The binder covered a mostly helical surface of HpaR, the homoprotocatechuate degradation operon regulator from Meiothermus. In one area, a methionine and a leucine formed a hydrophobic patch bordered by charged side chains. In another, threonine, glutamine and serine offered hydrogen bonds. Nothing was tested at the bench, so all structures and effects on binding are a model's predictions.

Target sequence: MTTLPPDAARLLRDLTHSLPMALLRTREAVVQRFRKVLSRHRLTEQQWRVMRALDGKEGLEISLLAEQCRILLPSMSGILRRMEQRGLVQRRANQADGRSVCVALTPAAQALVERIKPEVVAVYAEIEQLLGKEKLELLYALLEELEQGLSQGGS

Starting design, a 68-residue minibinder: SSEEIEEARFLLRYLGRQMRDAIDDGDVAGFRAAKAEASEVLRAASTRFSPETVRSLVREFLRILLSQ

Modelled complex:
Amino acid sequence: MTTLPPDAARLLRDLTHSLPMALLRTREAVVQRFRKVLSRHRLTEQQWRVMRALDGKEGLEISLLAEQCRILLPSMSGILRRMEQRGLVQRRANQADGRSVCVALTPAAQALVERIKPEVVAVYAEIEQLLGKEKLELLYALLEELEQGLSQGGS
Amino acid sequence: SSEEIEEARFLLRYLGRQMRDAIDDGDVAGFRAAKAEASEVLRAASTRFSPETVRSLVREFLRILLSQ
């Protein structure tokens, strides 16, 4: 096995070995702050993500909803069933298409979203105060660039 | 090593939370996937760490999974 130069080997250990864990640890720290808010309203992170995607819309086809939420379709089916049982979502036939099923927030869920929004905004404000607006904007840009590059450059 | 134990601990905490959320979501597919990953982490831990360390990891994992 060929030995990498010392500086390249150190860089690879630092970046490759720790990058996935750094991302996962950071994600969990951020999500935990939102989880405190969401649990008071008996919502999971995934249920909130669905509600956010549907907020302000007449409805979305399930496959598009799953794609926008970054939730695998088998998981989305279970999540939507539970949310429907709780009266948070309702199914509608797509009148323009007639062959697809759309999902929409119920009026009760719309009201719940409006009650939660100020609390979620407060969490975002805490994160912005911690990191600073400029660094946070840079972080968003870097994460998007990395994701795009790995998704397309890997092909 | 100490770093390997802490990585396993973090992963099991994360997976325990994923399983807990899946239960609350009614997400059978998500539960099964997270359970499979947790089982693999525990299997690997059992071959690499002392029985006492593995018991500690299992205890913490179960505490998270069974919390309300």

The binder's first helix laid E7, F10 and Y14 across the patch around target M21 and L24. At the end of that helix and in the following loop, binder D25 and D27 met the polar area, while A29, in the second helix, rested on target P74.

The first mutant combined E6N, L11M, G26A and D27Q, and came out far behind the start in the prediction. Binder E6 and L11 had brushed the patch and its rim, G26 had grazed target G78 and R82, and D27 had hydrogen-bonded to target S75. The mutant could not be placed reliably. Losing a flexible glycine and a short hydrogen-bond acceptor may have upset the loop, but no single edit could be blamed.

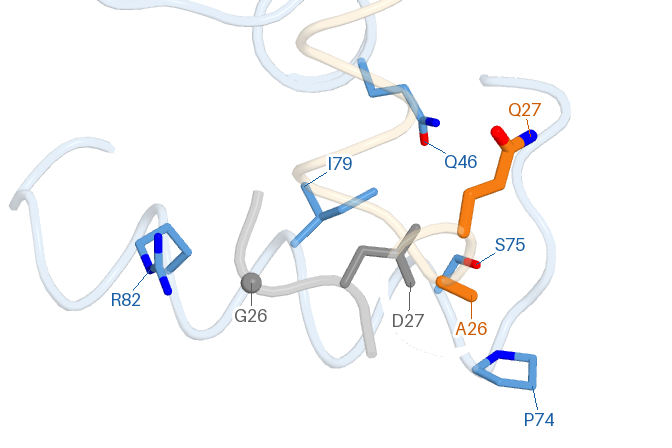
D27Q and G26A, overlaid on the earlier pose near target S75 and R82, with old side chains gray, new ones orange and target residues blue. Here and below, any dashes link polar atoms that lie close in one sampled model; some don't hold up in repeat predictions, and the text doesn't count them.

Pairing E7Q with D25L brought a large predicted loss. Binder E7 had leaned on target M21, while D25 had hydrogen-bonded to target T44 and Q47 and fitted against I79. No dependable binding mode remained. Leucine is branched like aspartate, but its side chain cannot accept hydrogen bonds, a plausible cause of the loss.

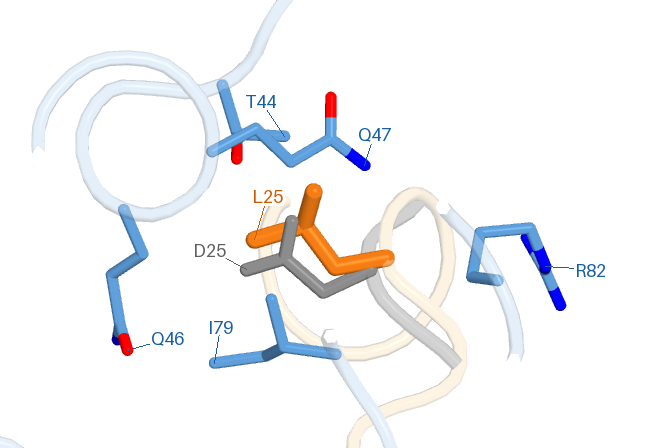
D25L, superimposed on the earlier pose beside target T44, Q47 and I79.

A44V, in the second helix, came out ahead in the prediction and became the working design. Neither alanine nor valine held a steady target contact here, so direct contacts did not explain the gain. The binder did shift on the target, however, and its E7 now reached target L15 and formed a salt bridge with target R25. The bulkier valine may have acted through that repositioning.

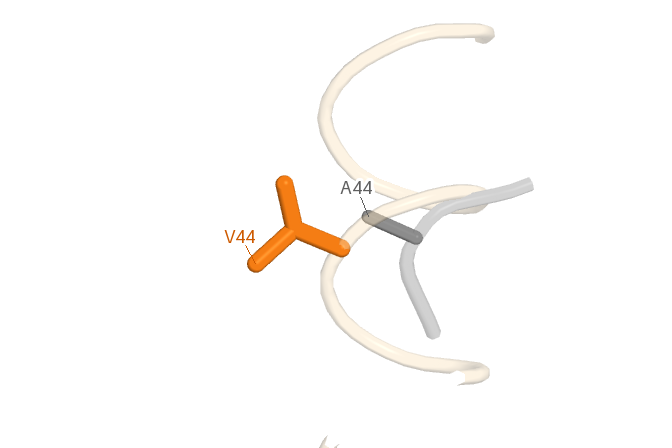
A44V, with no target residue near enough to draw.

Adding E4A left the prediction about level, and the edit was not kept. This first-helix position had no stable contact with the target before or after. Elsewhere, the salt bridge from binder D21 to target R35 disappeared, suggesting that it contributed little.

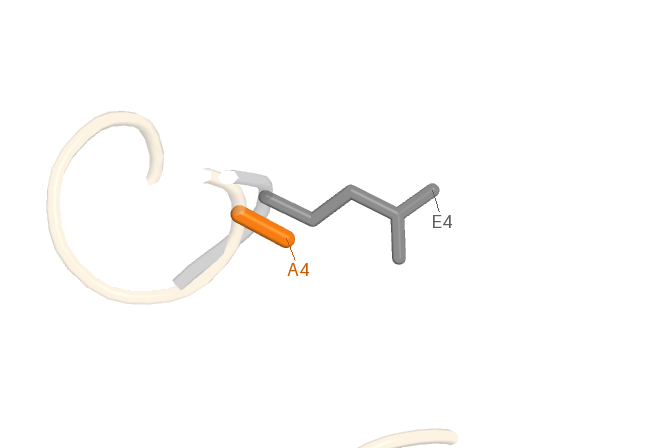
E4A, with no target residue within drawing range.

With Y14F and D25E, the next mutant fell far behind the working design in the prediction and had no trustworthy placement. Binder Y14 had lain against target L24 and E28, and phenylalanine preserved its ring without the hydroxyl. Glutamate preserved the charge of binder D25 but added a carbon, perhaps overshooting target T44 and Q47. Either edit could have been responsible.

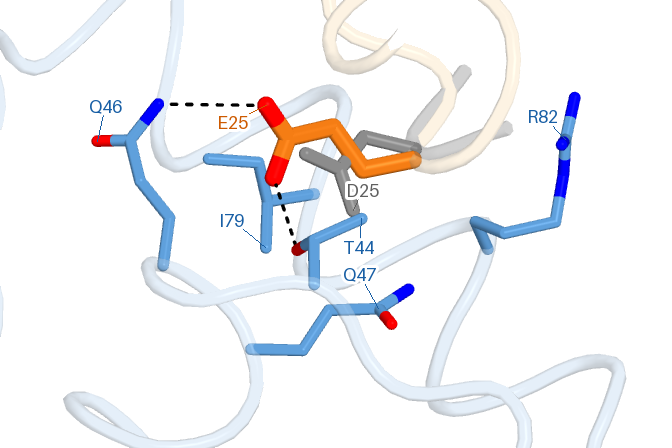
D25E near target T44, Q47 and I79.

A large predicted loss followed E3Q, E7L, F10Y and D25M, which left the binder's position uncertain. Binder E3 had no steady partner, but E7 had paired with target R25, and F10 had nestled among target M21, L24, R25 and E28. Leucine could not supply that salt bridge, tyrosine made the ring more polar, and methionine was a poor substitute for the hydrogen-bonding D25. Their separate costs were unknown.

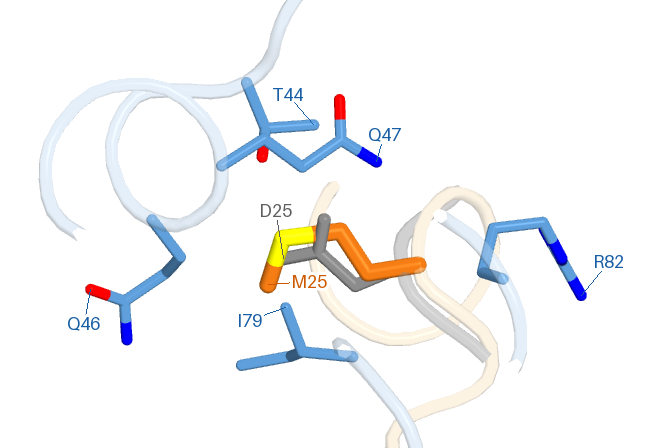
D25M, laid over the earlier pose next to target T44, Q47 and I79.

E7M together with D25L also finished far behind in the prediction. Hydrophobic side chains replaced the acid facing target R25 and the acid bonded to target T44 and Q47, and no convincing complex emerged. Both sites probably preferred polar partners, although D25L was never tried without an edit at binder position 7.

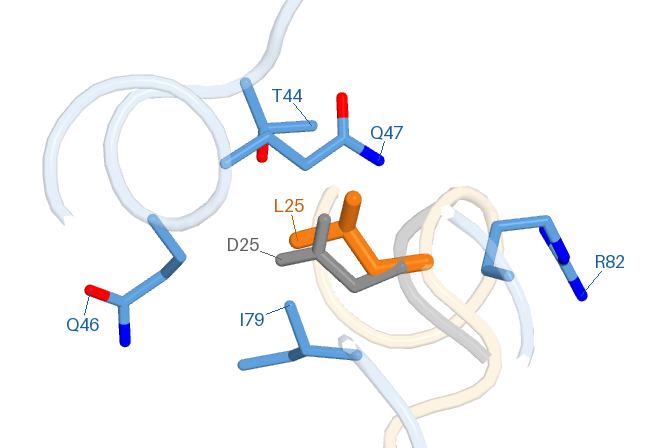
D25L, aligned to the earlier pose among target T44, Q47, I79 and R82.

The set E3R, E4A, E6S and E7D gave a predicted gain, and all four joined A44V in the working design. Binder R3 made a new hydrogen bond to target H17, A4 grazed target L12, and S6 kept a light touch on target R25. The shorter D7 gave up target L15 but retained the contact with M21 and the salt bridge to R25. Thinning the binder's cluster of glutamates may have eased repulsion while leaving an acid where it had a partner, though no edit was shown to help alone.

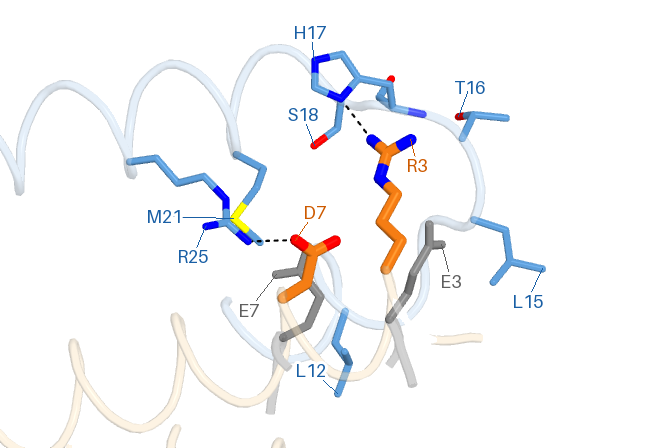
E7D and E3R with target L15, H17, M21 and R25.

R3Q, S6E, L11R and R17Q produced a large predicted loss, with no reliable fit to the target. In the working design, binder L11 sat among target A8, L11, L12 and M21, a hydrophobic setting likely to suit arginine poorly. The other edits changed the partner of target H17, restored an acid near target R25 and removed a positive charge near target R35. Any relief of repulsion from that last edit was evidently insufficient.

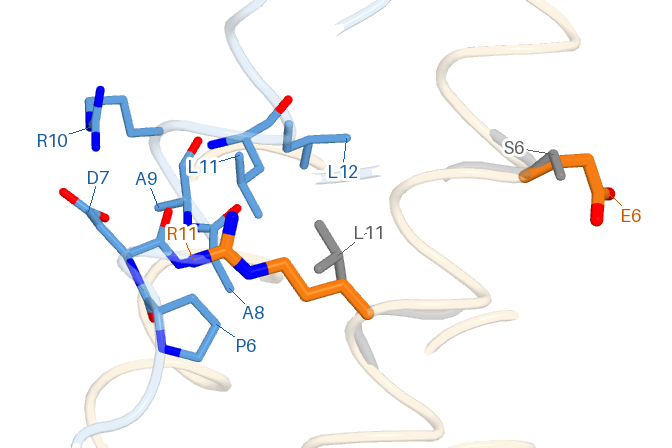
L11R and S6E, overlaid on the earlier pose by target A8, L11 and L12.

The mutant carrying D24N and A29P roughly tied with the working design in the prediction and was set aside. Binder position 24 kept its hydrogen bond to target R82, as might be expected of a bond involving the backbone. Proline rested on target P74 just as alanine had.

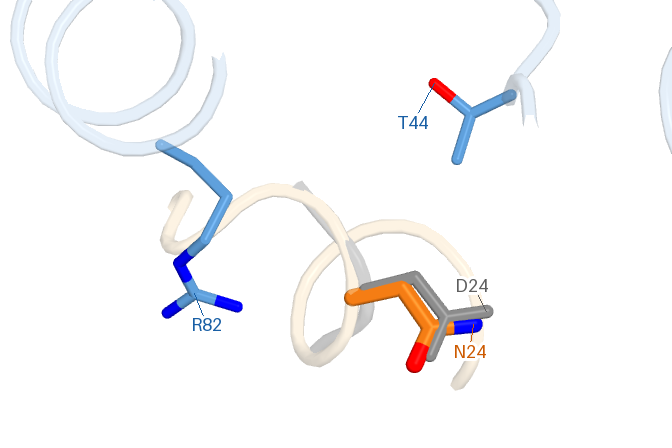
D24N beside target T44 and R82.

Combined with Q68N instead, D24N came out behind in the prediction. The backbone bond to target R82 survived again, and the binder's last residue had no steady contact in either form. Binder E37, however, no longer lay against target D7. Contacts at the edited positions did not account for the loss.

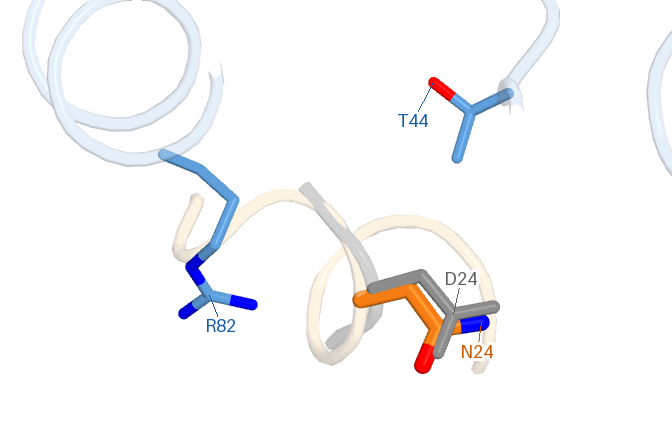
D24N in this mutant, with target T44 and R82.

L15F alone was a predicted loss. The first-helix leucine had just reached target A8, whereas phenylalanine found no lasting contact. Binder A8 also parted from target L12, and binder L11 from target A8 and L11. The larger ring apparently disturbed the neighboring fit against the target's N-terminal region.

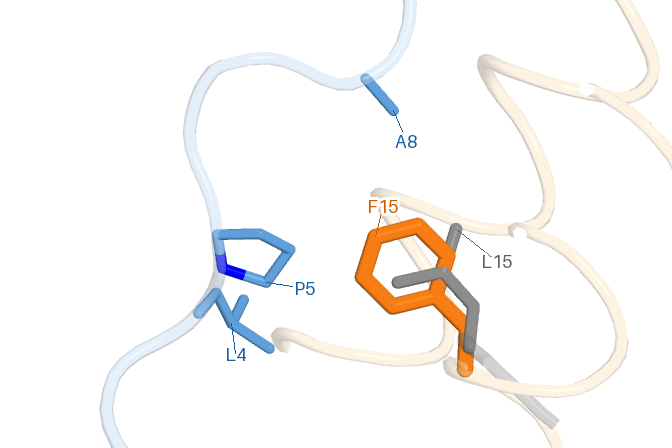
L15F near target L4, P5 and A8.

V28K with A29P moved ahead in the prediction, and both entered the working design. Binder position 28 had no steady target contact as valine or lysine, while P29 extended alanine's contact with target P74 to include S75. Proline often suits the beginning of a helix and may have steadied this one. Yet A29P had brought no gain alongside D24N, so the credit belonged to the pair.

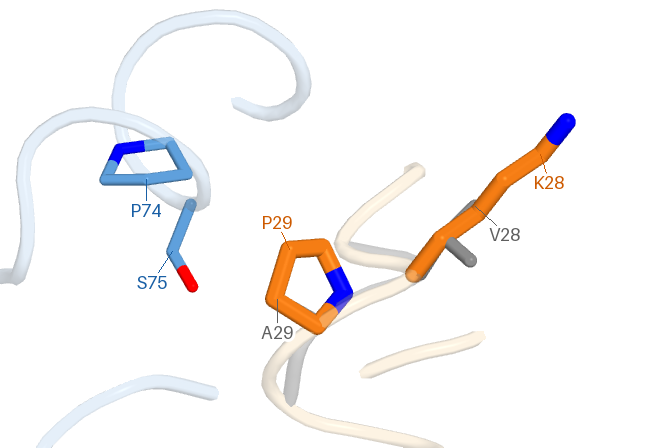
A29P and V28K with target P74 and S75.

The single edit F10Y put the next mutant far behind in the prediction. Tyrosine stayed against target R25 and E28 and gained a hydrogen bond to the R25 backbone, but it lost phenylalanine's contacts with target M21 and L24. Satisfying the hydroxyl probably drew the ring off the hydrophobic patch, at a cost the new bond could not repay.

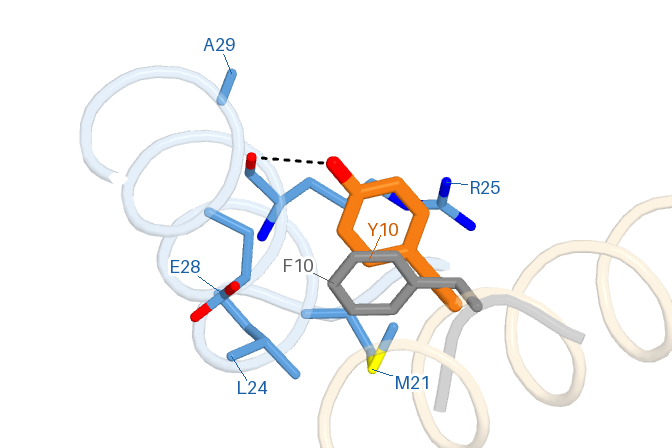
F10Y among target M21, L24, R25 and E28.

D24N, D25P, G26D and G30P together caused a large predicted loss and left the binding mode unresolved. This stretch had hydrogen-bonded to target T44, Q47 and R82, with its glycines skimming target S75, G78, I79 and R82. Besides removing the D25 carboxylate, the edits introduced two helical prolines and took away two glycines, which may have distorted the turn between the helices.

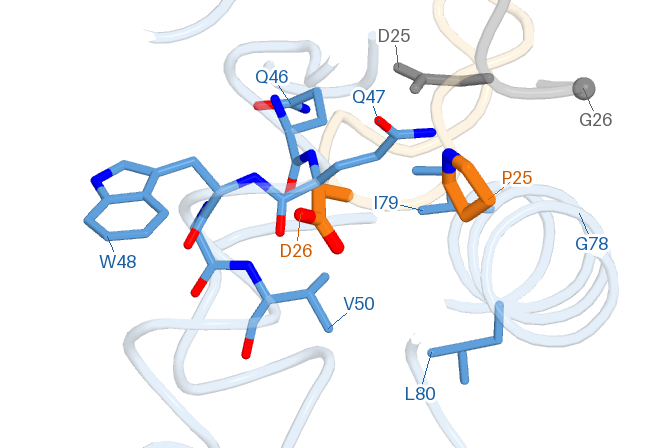
D25P and G26D, superimposed on the earlier pose near target Q47, G78 and I79.

E40A made no appreciable difference to the prediction and was not adopted. Binder E40 had touched target A9 and formed a salt bridge with target R13, and alanine did neither. Contacts from binder P29 to target S75 and from binder V41 to target A9 also vanished. So did the close approach of binder R43 to target R13, and relief of that repulsion may have offset the losses.

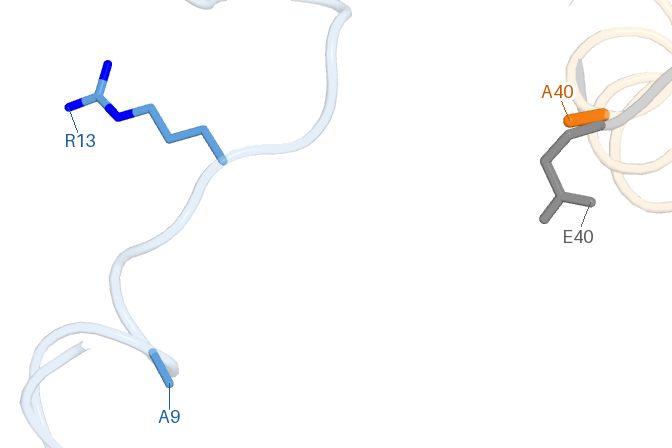
E40A beside target A9 and R13.

The best design overall carried E3R, E4A, E6S, E7D, V28K, A29P and A44V. It came out far ahead of the start in the prediction, with a confidently modelled interface.

Final sequence: SSRAISDARFLLRYLGRQMRDAIDDGDKPGFRAAKAEASEVLRVASTRFSPETVRSLVREFLRILLSQ

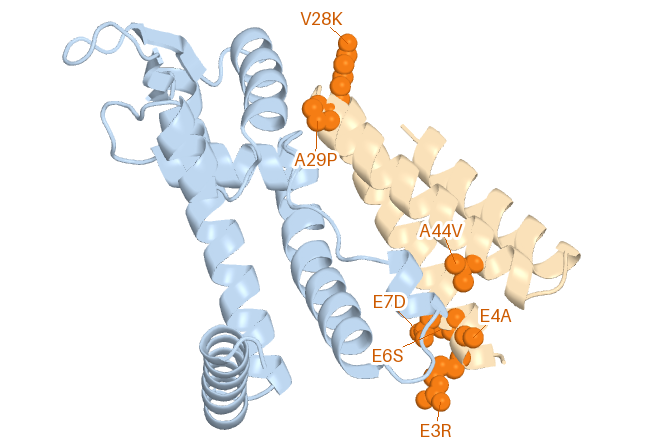
The whole final complex, with the target pale blue, the binder pale orange and side chains that differ from the start as orange spheres.

The predictions favored a first helix with a closely fitted hydrophobic face: F10 on target M21 and L24, L11 on target A8, L11 and M21, and Y14 alongside. At its edge, an acid at binder position 7 paired with target R25. The clearest things to avoid, each tested alone, were tyrosine at binder position 10 and phenylalanine at 15. A charge at 11 was also suspect.

In the polar area, the favored designs kept binder D25 for target T44 and Q47, G26 in the turn, and D27 for target S75. Every mutant that changed one of these had a large predicted loss, though always in company with other edits. Along the second helix, the predictions preferred K28 and P29 together, with the proline on target P74, and valine at binder position 44, which finally lay against target L12 and R13. Salt bridges to target R13 and R35 appeared dispensable, while the fit on the hydrophobic patch and the short hydrogen-bond acceptors at the turn looked most worth preserving.